Scientist: The target is a rice HMA domain-containing protein, or possibly one domain of it: MGILVISADLKCCRCKEKLSKILCSLRDKYGIEKTEYEDKDDRVIVRGNFPTDKLRSVIWCKAGRKLIRDIAVVDVWPPPKKPETAGGTTPAPAVANPSARRNGRRYAAQS

The starting design is this minibinder: SKLNKKRFDEIDEWMDGALDLLNAIDDFLDEVLEEGKKESLSLYYKVDDIYNFFLDNFIFDDEDKEYSEKEFKKFVKQFEKQQKLKDEFLRILN

Here is the predicted structure of the unmutated complex.
Amino acid sequence: MGILVISADLKCCRCKEKLSKILCSLRDKYGIEKTEYEDKDDRVIVRGNFPTDKLRSVIWCKAGRKLIRDIAVVDVWPPPKKPETAGGTTPAPAVANPSARRNGRRYAAQS
Amino acid sequence: SKLNKKRFDEIDEWMDGALDLLNAIDDFLDEVLEEGKKESLSLYYKVDDIYNFFLDNFIFDDEDKEYSEKEFKKFVKQFEKQQKLKDEFLRILN
Repeated sequence: MGILVISADLKCCRCKEKLSKILCSLRDKYGIEKTEYEDKDDRVIVRGNFPTDKLRSVIWCKAGRKLIRDIAVVDVWPPPKKPETAGGTTPAPAVANPSARRNGRRYAAQS
Repeated sequence: SKLNKKRFDEIDEWMDGALDLLNAIDDFLDEVLEEGKKESLSLYYKVDDIYNFFLDNFIFDDEDKEYSEKEFKKFVKQFEKQQKLKDEFLRILN
């Protein structure tokens, strides 16, 4: 079970609409089970039984920096009242967002 | 203006179409044998370039943005390429 926390400008209606289209297009392929839009906090919570590093990379490639500020992989959301570990949210070794990142296929073509 | 709104809606639709095509090629690439991948992968990157052109140049949060005739012609040119690539992909499927 994976959880992605996407930071994005959700007060921009068109930006939210484009991001929503991207997430909707990935839903069946990656087994996204729930998508929660927290407009006031500029966050989208994506839950499902998906390969988290792969999905994070694909979302970055299709949305880019114009739609997305950051994507975090977390073990639990919302953060627990009493931390089970120091720092609360476990920083996953995320697929880095390289400056030239366009789409996940670019990585595949190089390998 | 009425013309400006029409152009916004057209470019918006073209951008969505590019994303749809990119996703369709991506799905096909996951299903094909290695022998069939080269042509489809080339097509994927060409559509990727078009989608990124829309992402970079289309101001999708400003319906009042006025594009010059030169700018609009660039969008039209990208859409024409997109349609040719869509036809090429459909031929690969059949």

How does it sit?

Colleague: Every structure and every effect on binding here is a computational prediction, not a measurement. The binder's first helix lays D12, D16, D20, D26, D27 and D30 along the target's positively charged R14, K18, K21, K29 and R105. Its second helix reaches target K62 and the loop around R105, while binder loop residue F60 rests against target R14, C15, K18 and L67.

Scientist: Take D12F, Y51D and E63D. In the binder, D12 salt-bridges target R14 and K18, second-helix Y51 packs and hydrogen-bonds with target K62, and loop residue E63 grazes R14. How would that design fare?

Colleague: Likely far worse than the reference, our best design so far. No reliable pose emerges. Losing both an acid and an aromatic contact could explain it, but the swaps can't be separated.

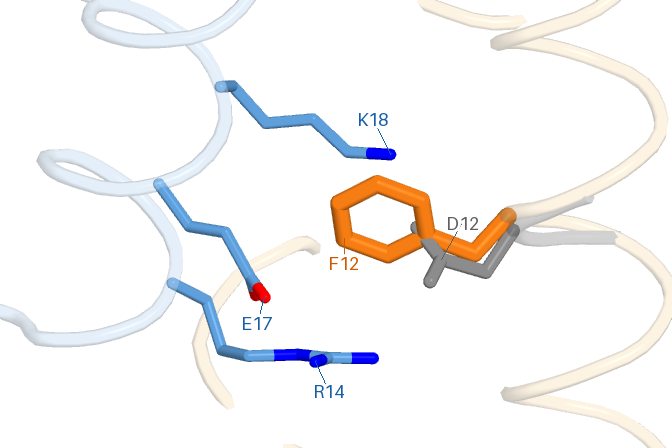
D12F overlaid on the earlier pose near target R14, E17 and K18, with the old side chain gray, the new orange and target residues blue. Only one of the repeated predictions is pictured each time, with dashes for its possible hydrogen bonds; the discussion ignores those that don't recur across predictions.

Scientist: Binder D30 pairs with target K29 and R105, and second-helix L55 brushes target K62, A63 and K66. How does D30Y with L55Y stack up?

Colleague: Far behind in predicted binding, with no trustworthy placement. Tyrosine cannot replace D30's charge, though either swap could be responsible.

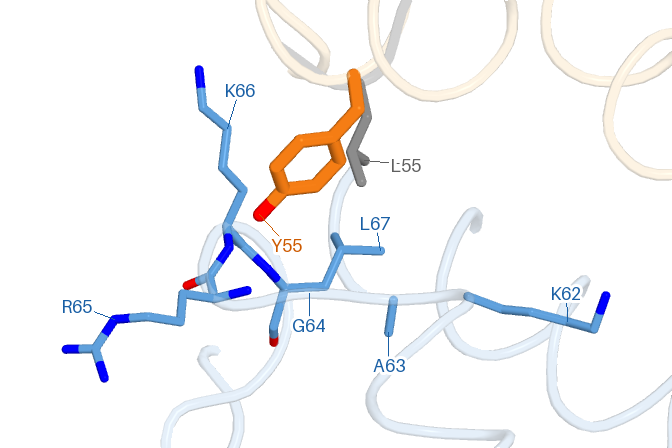
L55Y overlaid on the earlier pose, beside target K62, A63 and K66.

Scientist: Categorise D16H, L29Y and D30G, all in the first helix. D16 bridges to target K18 and touches K21, L29 lies against target R105, and D30 has those two salt bridges.

Colleague: Strongly affinity-reducing, as modelled, and the pose is uncertain. Two acids disappear, and glycine may also loosen the helix.

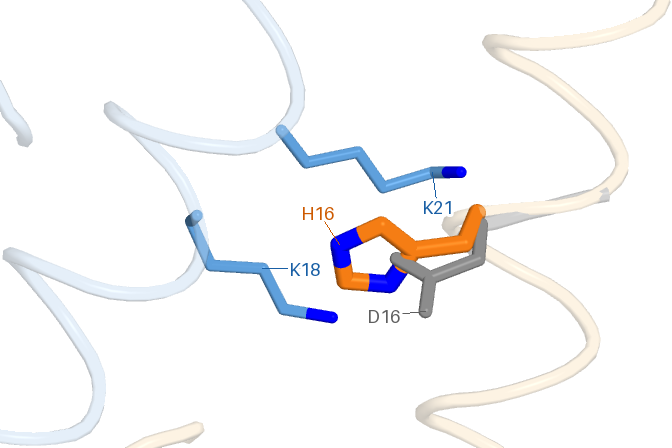
D16H overlaid on the earlier pose, near target K18 and K21.

Scientist: Do M15F, L22Y and L29Y tend to improve or spoil binding? Along that helix, M15 contacts target K18, L22 skims target K62 and N103, and L29 meets R105.

Colleague: They're predicted to spoil it badly, leaving no dependable pose. Three new rings may crowd the helix's contact face.

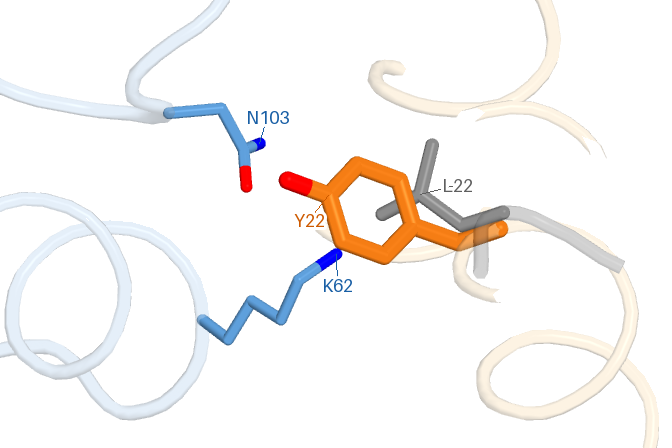
L22Y overlaid on the earlier pose, near target K62 and N103.

Scientist: Judge D12R alone, replacing the partner of target R14 and K18. Does binding drop?

Colleague: Yes, predicted binding drops steeply, and no convincing complex forms. Arginine puts a positive charge beside two others, so attraction probably becomes repulsion.

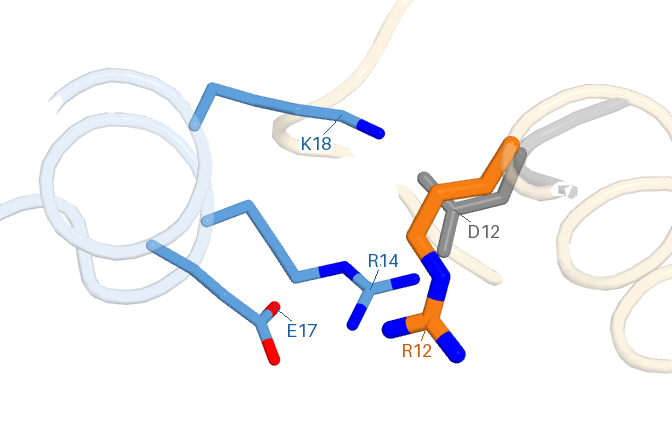
D12R overlaid on the earlier pose, near target R14, E17 and K18.

Scientist: Were the binder to carry L55W, where leucine only brushes target K62, A63 and K66, how would it fare?

Colleague: Likely better, and it becomes the reference. W55 packs against target K66, L67 and R101 and makes a backbone hydrogen bond with K66. Its broad ring probably covers surface that leucine scarcely reaches. The pose shifts too: binder L19 gains target K62, binder D26 trades its K29 salt bridge for a backbone hydrogen bond, and binder Y45 leaves target R106. The earlier tyrosine here came with D30Y, so it doesn't show that this position rejects aromatics.

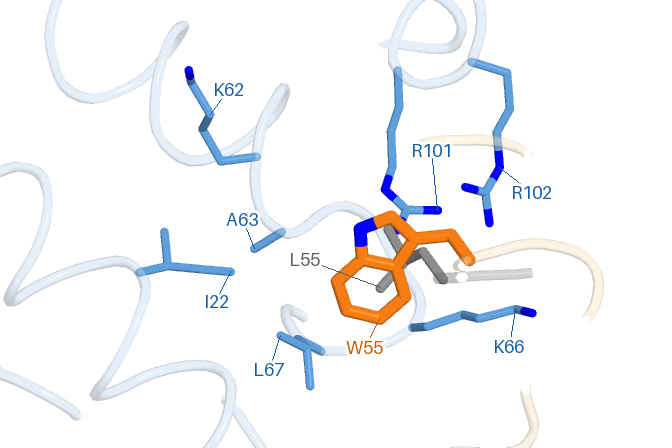
L55W among target K62, A63, K66, L67 and R101.

Scientist: Second-helix K38 has no lasting target contact. How does K38E stack up?

Colleague: Roughly level in the predictions, so it isn't kept. The glutamate finds no partner either.

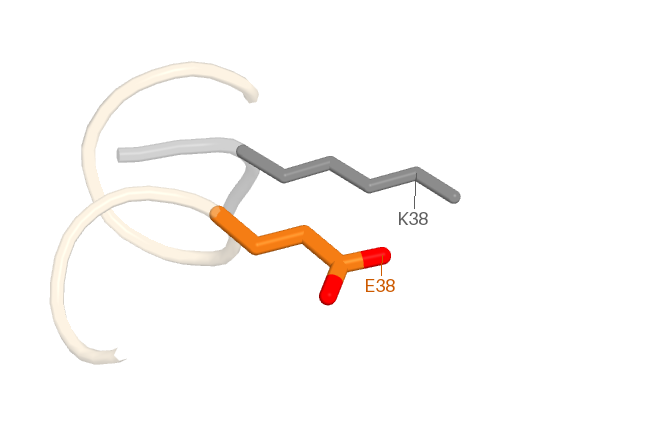
K38E, with no target residue close enough to draw.

Scientist: Categorise M15W with D48L. In this reference, binder M15 only grazes target K18, and second-helix D48 has no steady partner.

Colleague: Affinity-reducing, by prediction. W15 settles against K18 and L48 against target C61, but binder F60 loses target L67. The added packing may disturb a more useful contact, and an acid is gone too.

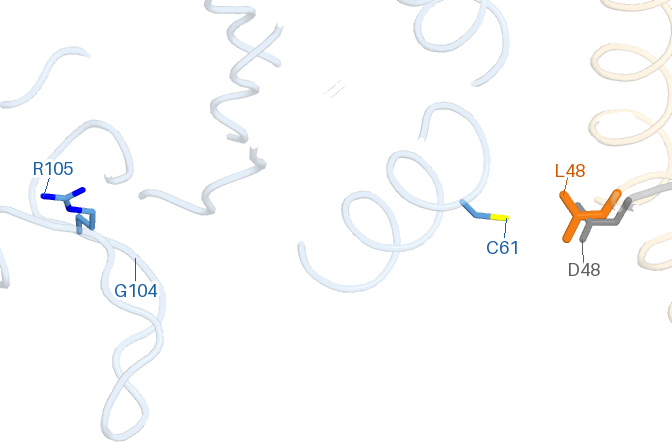
D48L near target C61, G104 and R105.

Scientist: Do D20Q, D30Q and D49W improve or spoil binding? Binder D20 pairs with target K21, D30 with target K29, and second-helix D49 with nothing consistently.

Colleague: They're expected to spoil it severely, and no credible pose remains. Glutamine can hydrogen-bond but has no charge, so removing three acids plausibly weakens attraction to this basic surface.

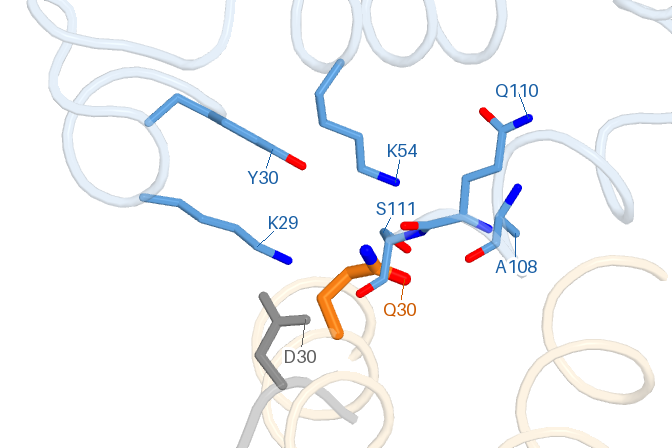
D30Q overlaid on the earlier pose, near target K29, Y30 and K54.

Scientist: Judge L33E, in the loop after the first helix, where leucine has no regular target contact. Does binding drop?

Colleague: No, predicted binding holds steady, and the reference stays. E33 engages nothing either, so extra negative charge alone seems insufficient here.

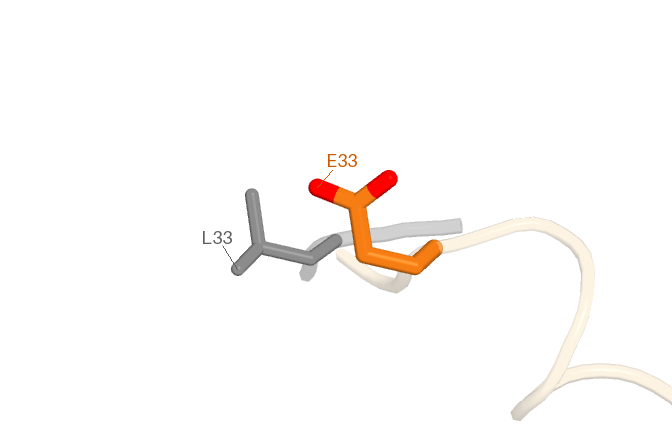
L33E, with no target residue close enough to draw.

Scientist: Suppose the binder carries F28Y in the first helix, plus I59E and K65A in the loop around F60. None of the old residues steadily touches the target. How would it fare?

Colleague: Likely better, and all three join the reference. The new residues make no steady contacts either, so contacts don't explain it. A more negative binder or a better-settled loop might, but no single swap can take credit.

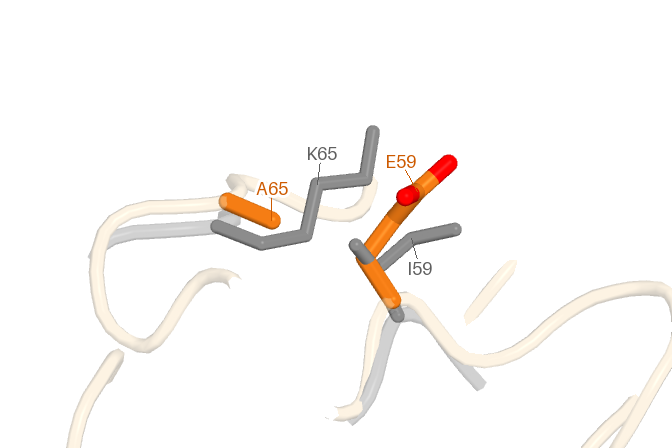
I59E and K65A, with no target residue close enough to draw.

Scientist: Mid-helix, binder N23 hydrogen-bonds to target S25 and K62. Binder D26 now salt-bridges K62 and has its backbone bond with target K29. How does N23E with D26E stack up?

Colleague: Behind, as computed. E23 keeps S25 and salt-bridges K62, E26 bridges both K29 and K62, and binder W55 gains a hydrogen bond to K62's backbone. Yet binder L19 loses target I22. The longer side chains may buy salt bridges at the expense of close nonpolar packing.

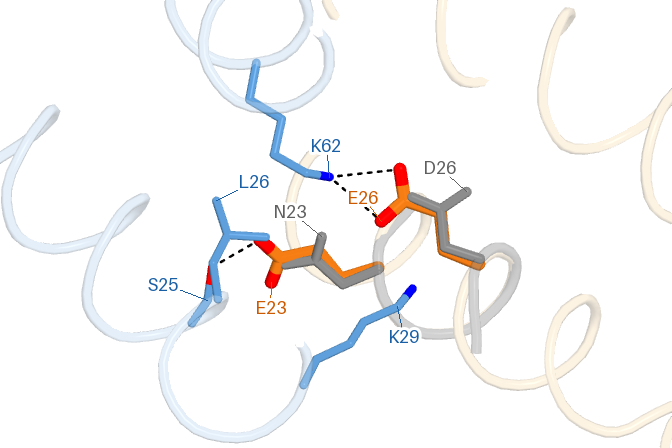
D26E and N23E beside target S25, L26, K29 and K62.

Scientist: Categorise I25V, at a first-helix position without lasting target contact.

Colleague: Predicted affinity-neutral, and not carried forward. Valine stays out of contact too. Binder D26's backbone bond with target K29 disappears at little apparent cost.

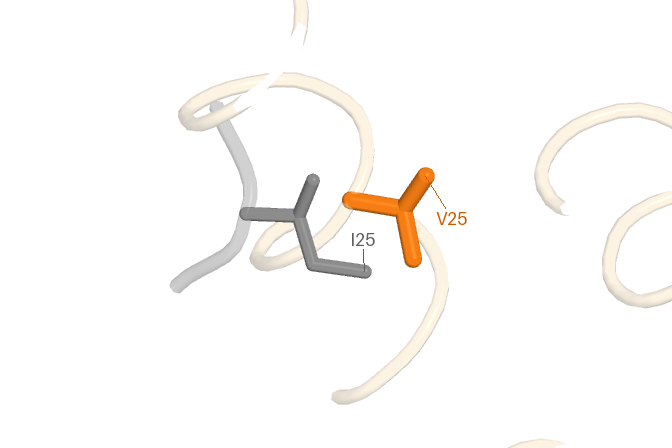
I25V, with no target residue close enough to draw.

Scientist: Does K38E with the binder loop swap D62N improve or spoil binding? Neither old residue has a steady target partner.

Colleague: It's predicted to improve it, and both swaps enter the reference. Neither new residue gains a partner, and D26's backbone bond goes, so the contacts offer no explanation. K38E alone was level on an earlier reference, which hints at D62N or the combination, but D62N is never isolated.

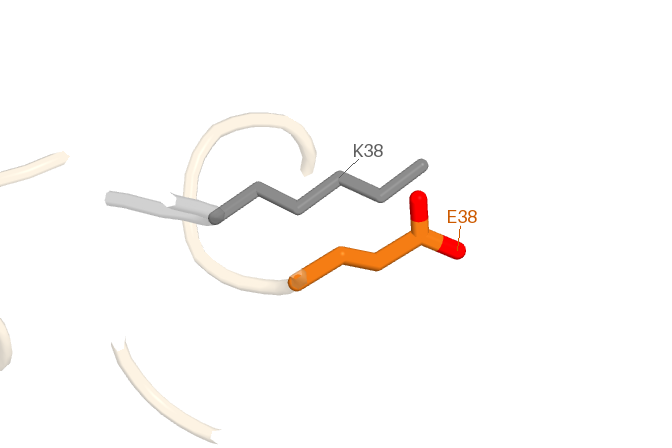
K38E, again with no target residue near enough to draw.

Scientist: Judge D16E with N52Y. Binder D16 bridges to target K18 and leans on K21, while second-helix N52 hydrogen-bonds to target R101. Does binding drop?

Colleague: Yes, sharply, in the predictions. E16 switches its salt bridge to K21. Y52 packs against R101 but hydrogen-bonds to target C61's backbone instead, and binder F60 gains target K66. The original polar pairings may matter more than these replacements: keeping a charge doesn't guarantee keeping its partner.

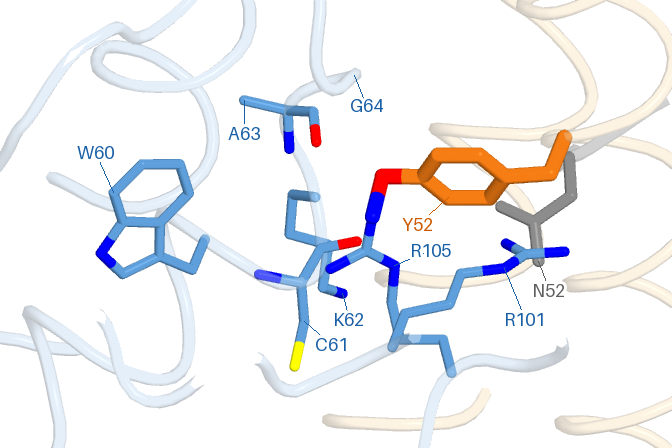
N52Y near target C61, K62 and R101.

Scientist: How would the binder fare with D12A and L29R? D12 still holds target R14 and K18, and L29 now only skims target R105.

Colleague: Likely far worse. A12 merely grazes K18 and R29 grazes target S111, although binder D48 picks up a salt bridge with R105. Losing D12's double pairing fits the other results at that position, but the added positive charge may contribute.

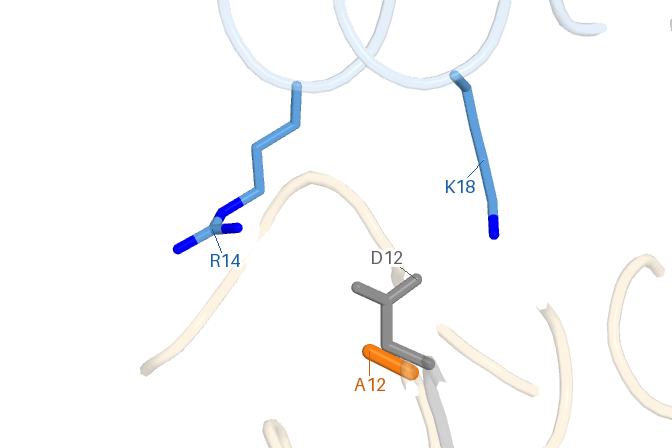
D12A beside target R14 and K18.

Scientist: How do D27I, F60H and D61S stack up? Binder D27 pairs with target K29. F60 packs against target C15, K18 and L67, with a backbone bond to R14, and its loop neighbour D61 lightly touches target C12, R14 and C15.

Colleague: Far behind, by prediction. I27 loses K29, though binder D26 picks it up. H60 keeps everything except L67, and S61 just brushes C12 and C15. Two fewer acids and a smaller, more polar ring probably weaken both ends of the interface.

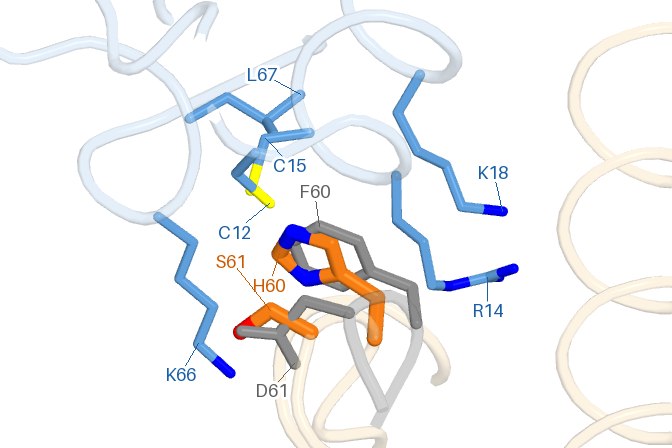
F60H and D61S near target C12, R14, C15, K18 and L67.

Scientist: Categorise L29F, K37D and D48A. Binder L29 skims target R105, while second-helix K37 and D48 have no steady partners.

Colleague: Strongly affinity-reducing, as modelled. None of the new residues holds the target, and the pose moves. Binder E31 and E34 pair with target K54 and D26 regains its backbone bond, but binder D30 loses target K29. The shift may pull the acidic helix away from a better alignment, though which swap drives it is unclear.

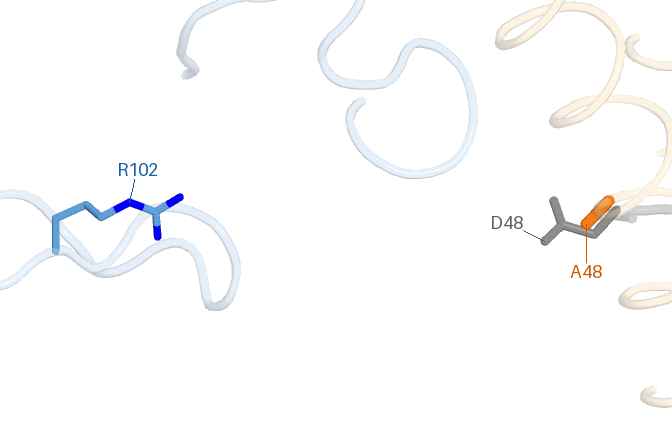
D48A near target R102.

Scientist: Which design comes out best overall?

Colleague: The one carrying F28Y, K38E, L55W, I59E, D62N and K65A. Its predicted binding is far better than the start's, and its interface is modelled with confidence.

Its sequence is: SKLNKKRFDEIDEWMDGALDLLNAIDDYLDEVLEEGKEESLSLYYKVDDIYNFFWDNFEFDNEDAEYSEKEFKKFVKQFEKQQKLKDEFLRILN

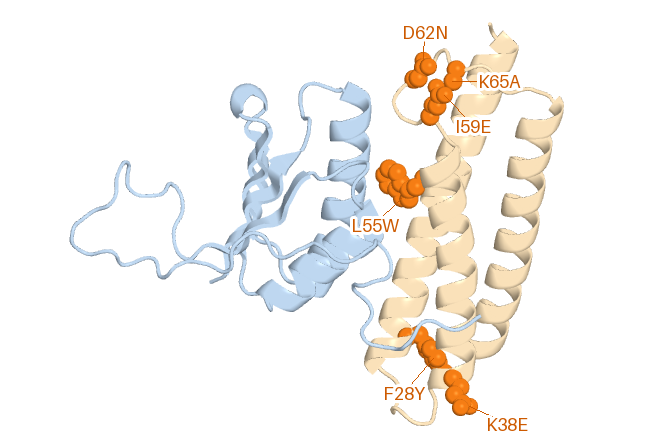
The whole final complex, with the target pale blue, the binder pale orange and side chains that differ from the start as orange spheres.

Scientist: So what does this target want from a binder?

Colleague: The predictions favor an acidic helix matched to its basic residues: binder D12 for target R14 and K18, D16 for K18, D26 for K62 and R105, and D27 and D30 for K29. They also favor small polar side chains, with binder N23 serving target S25 and K62, and N52 serving R101.

Around those, they favor nonpolar and aromatic packing: binder L19 on target I22 and K62, Y51 on K62, W55 across A63, K66, L67 and R101, and F60 on C15, K18 and L67. Binder F8 covers target R14, while L41, Y44 and Y45 meet the target's R105 to A109 stretch.

They disfavor a positive charge at binder position 12 most directly. From grouped swaps, and so less certainly, they also disfavor removing or lengthening the paired aspartates, adding bulk at binder positions 15 and 29, and giving up the L19 or F60 packing for new contacts elsewhere.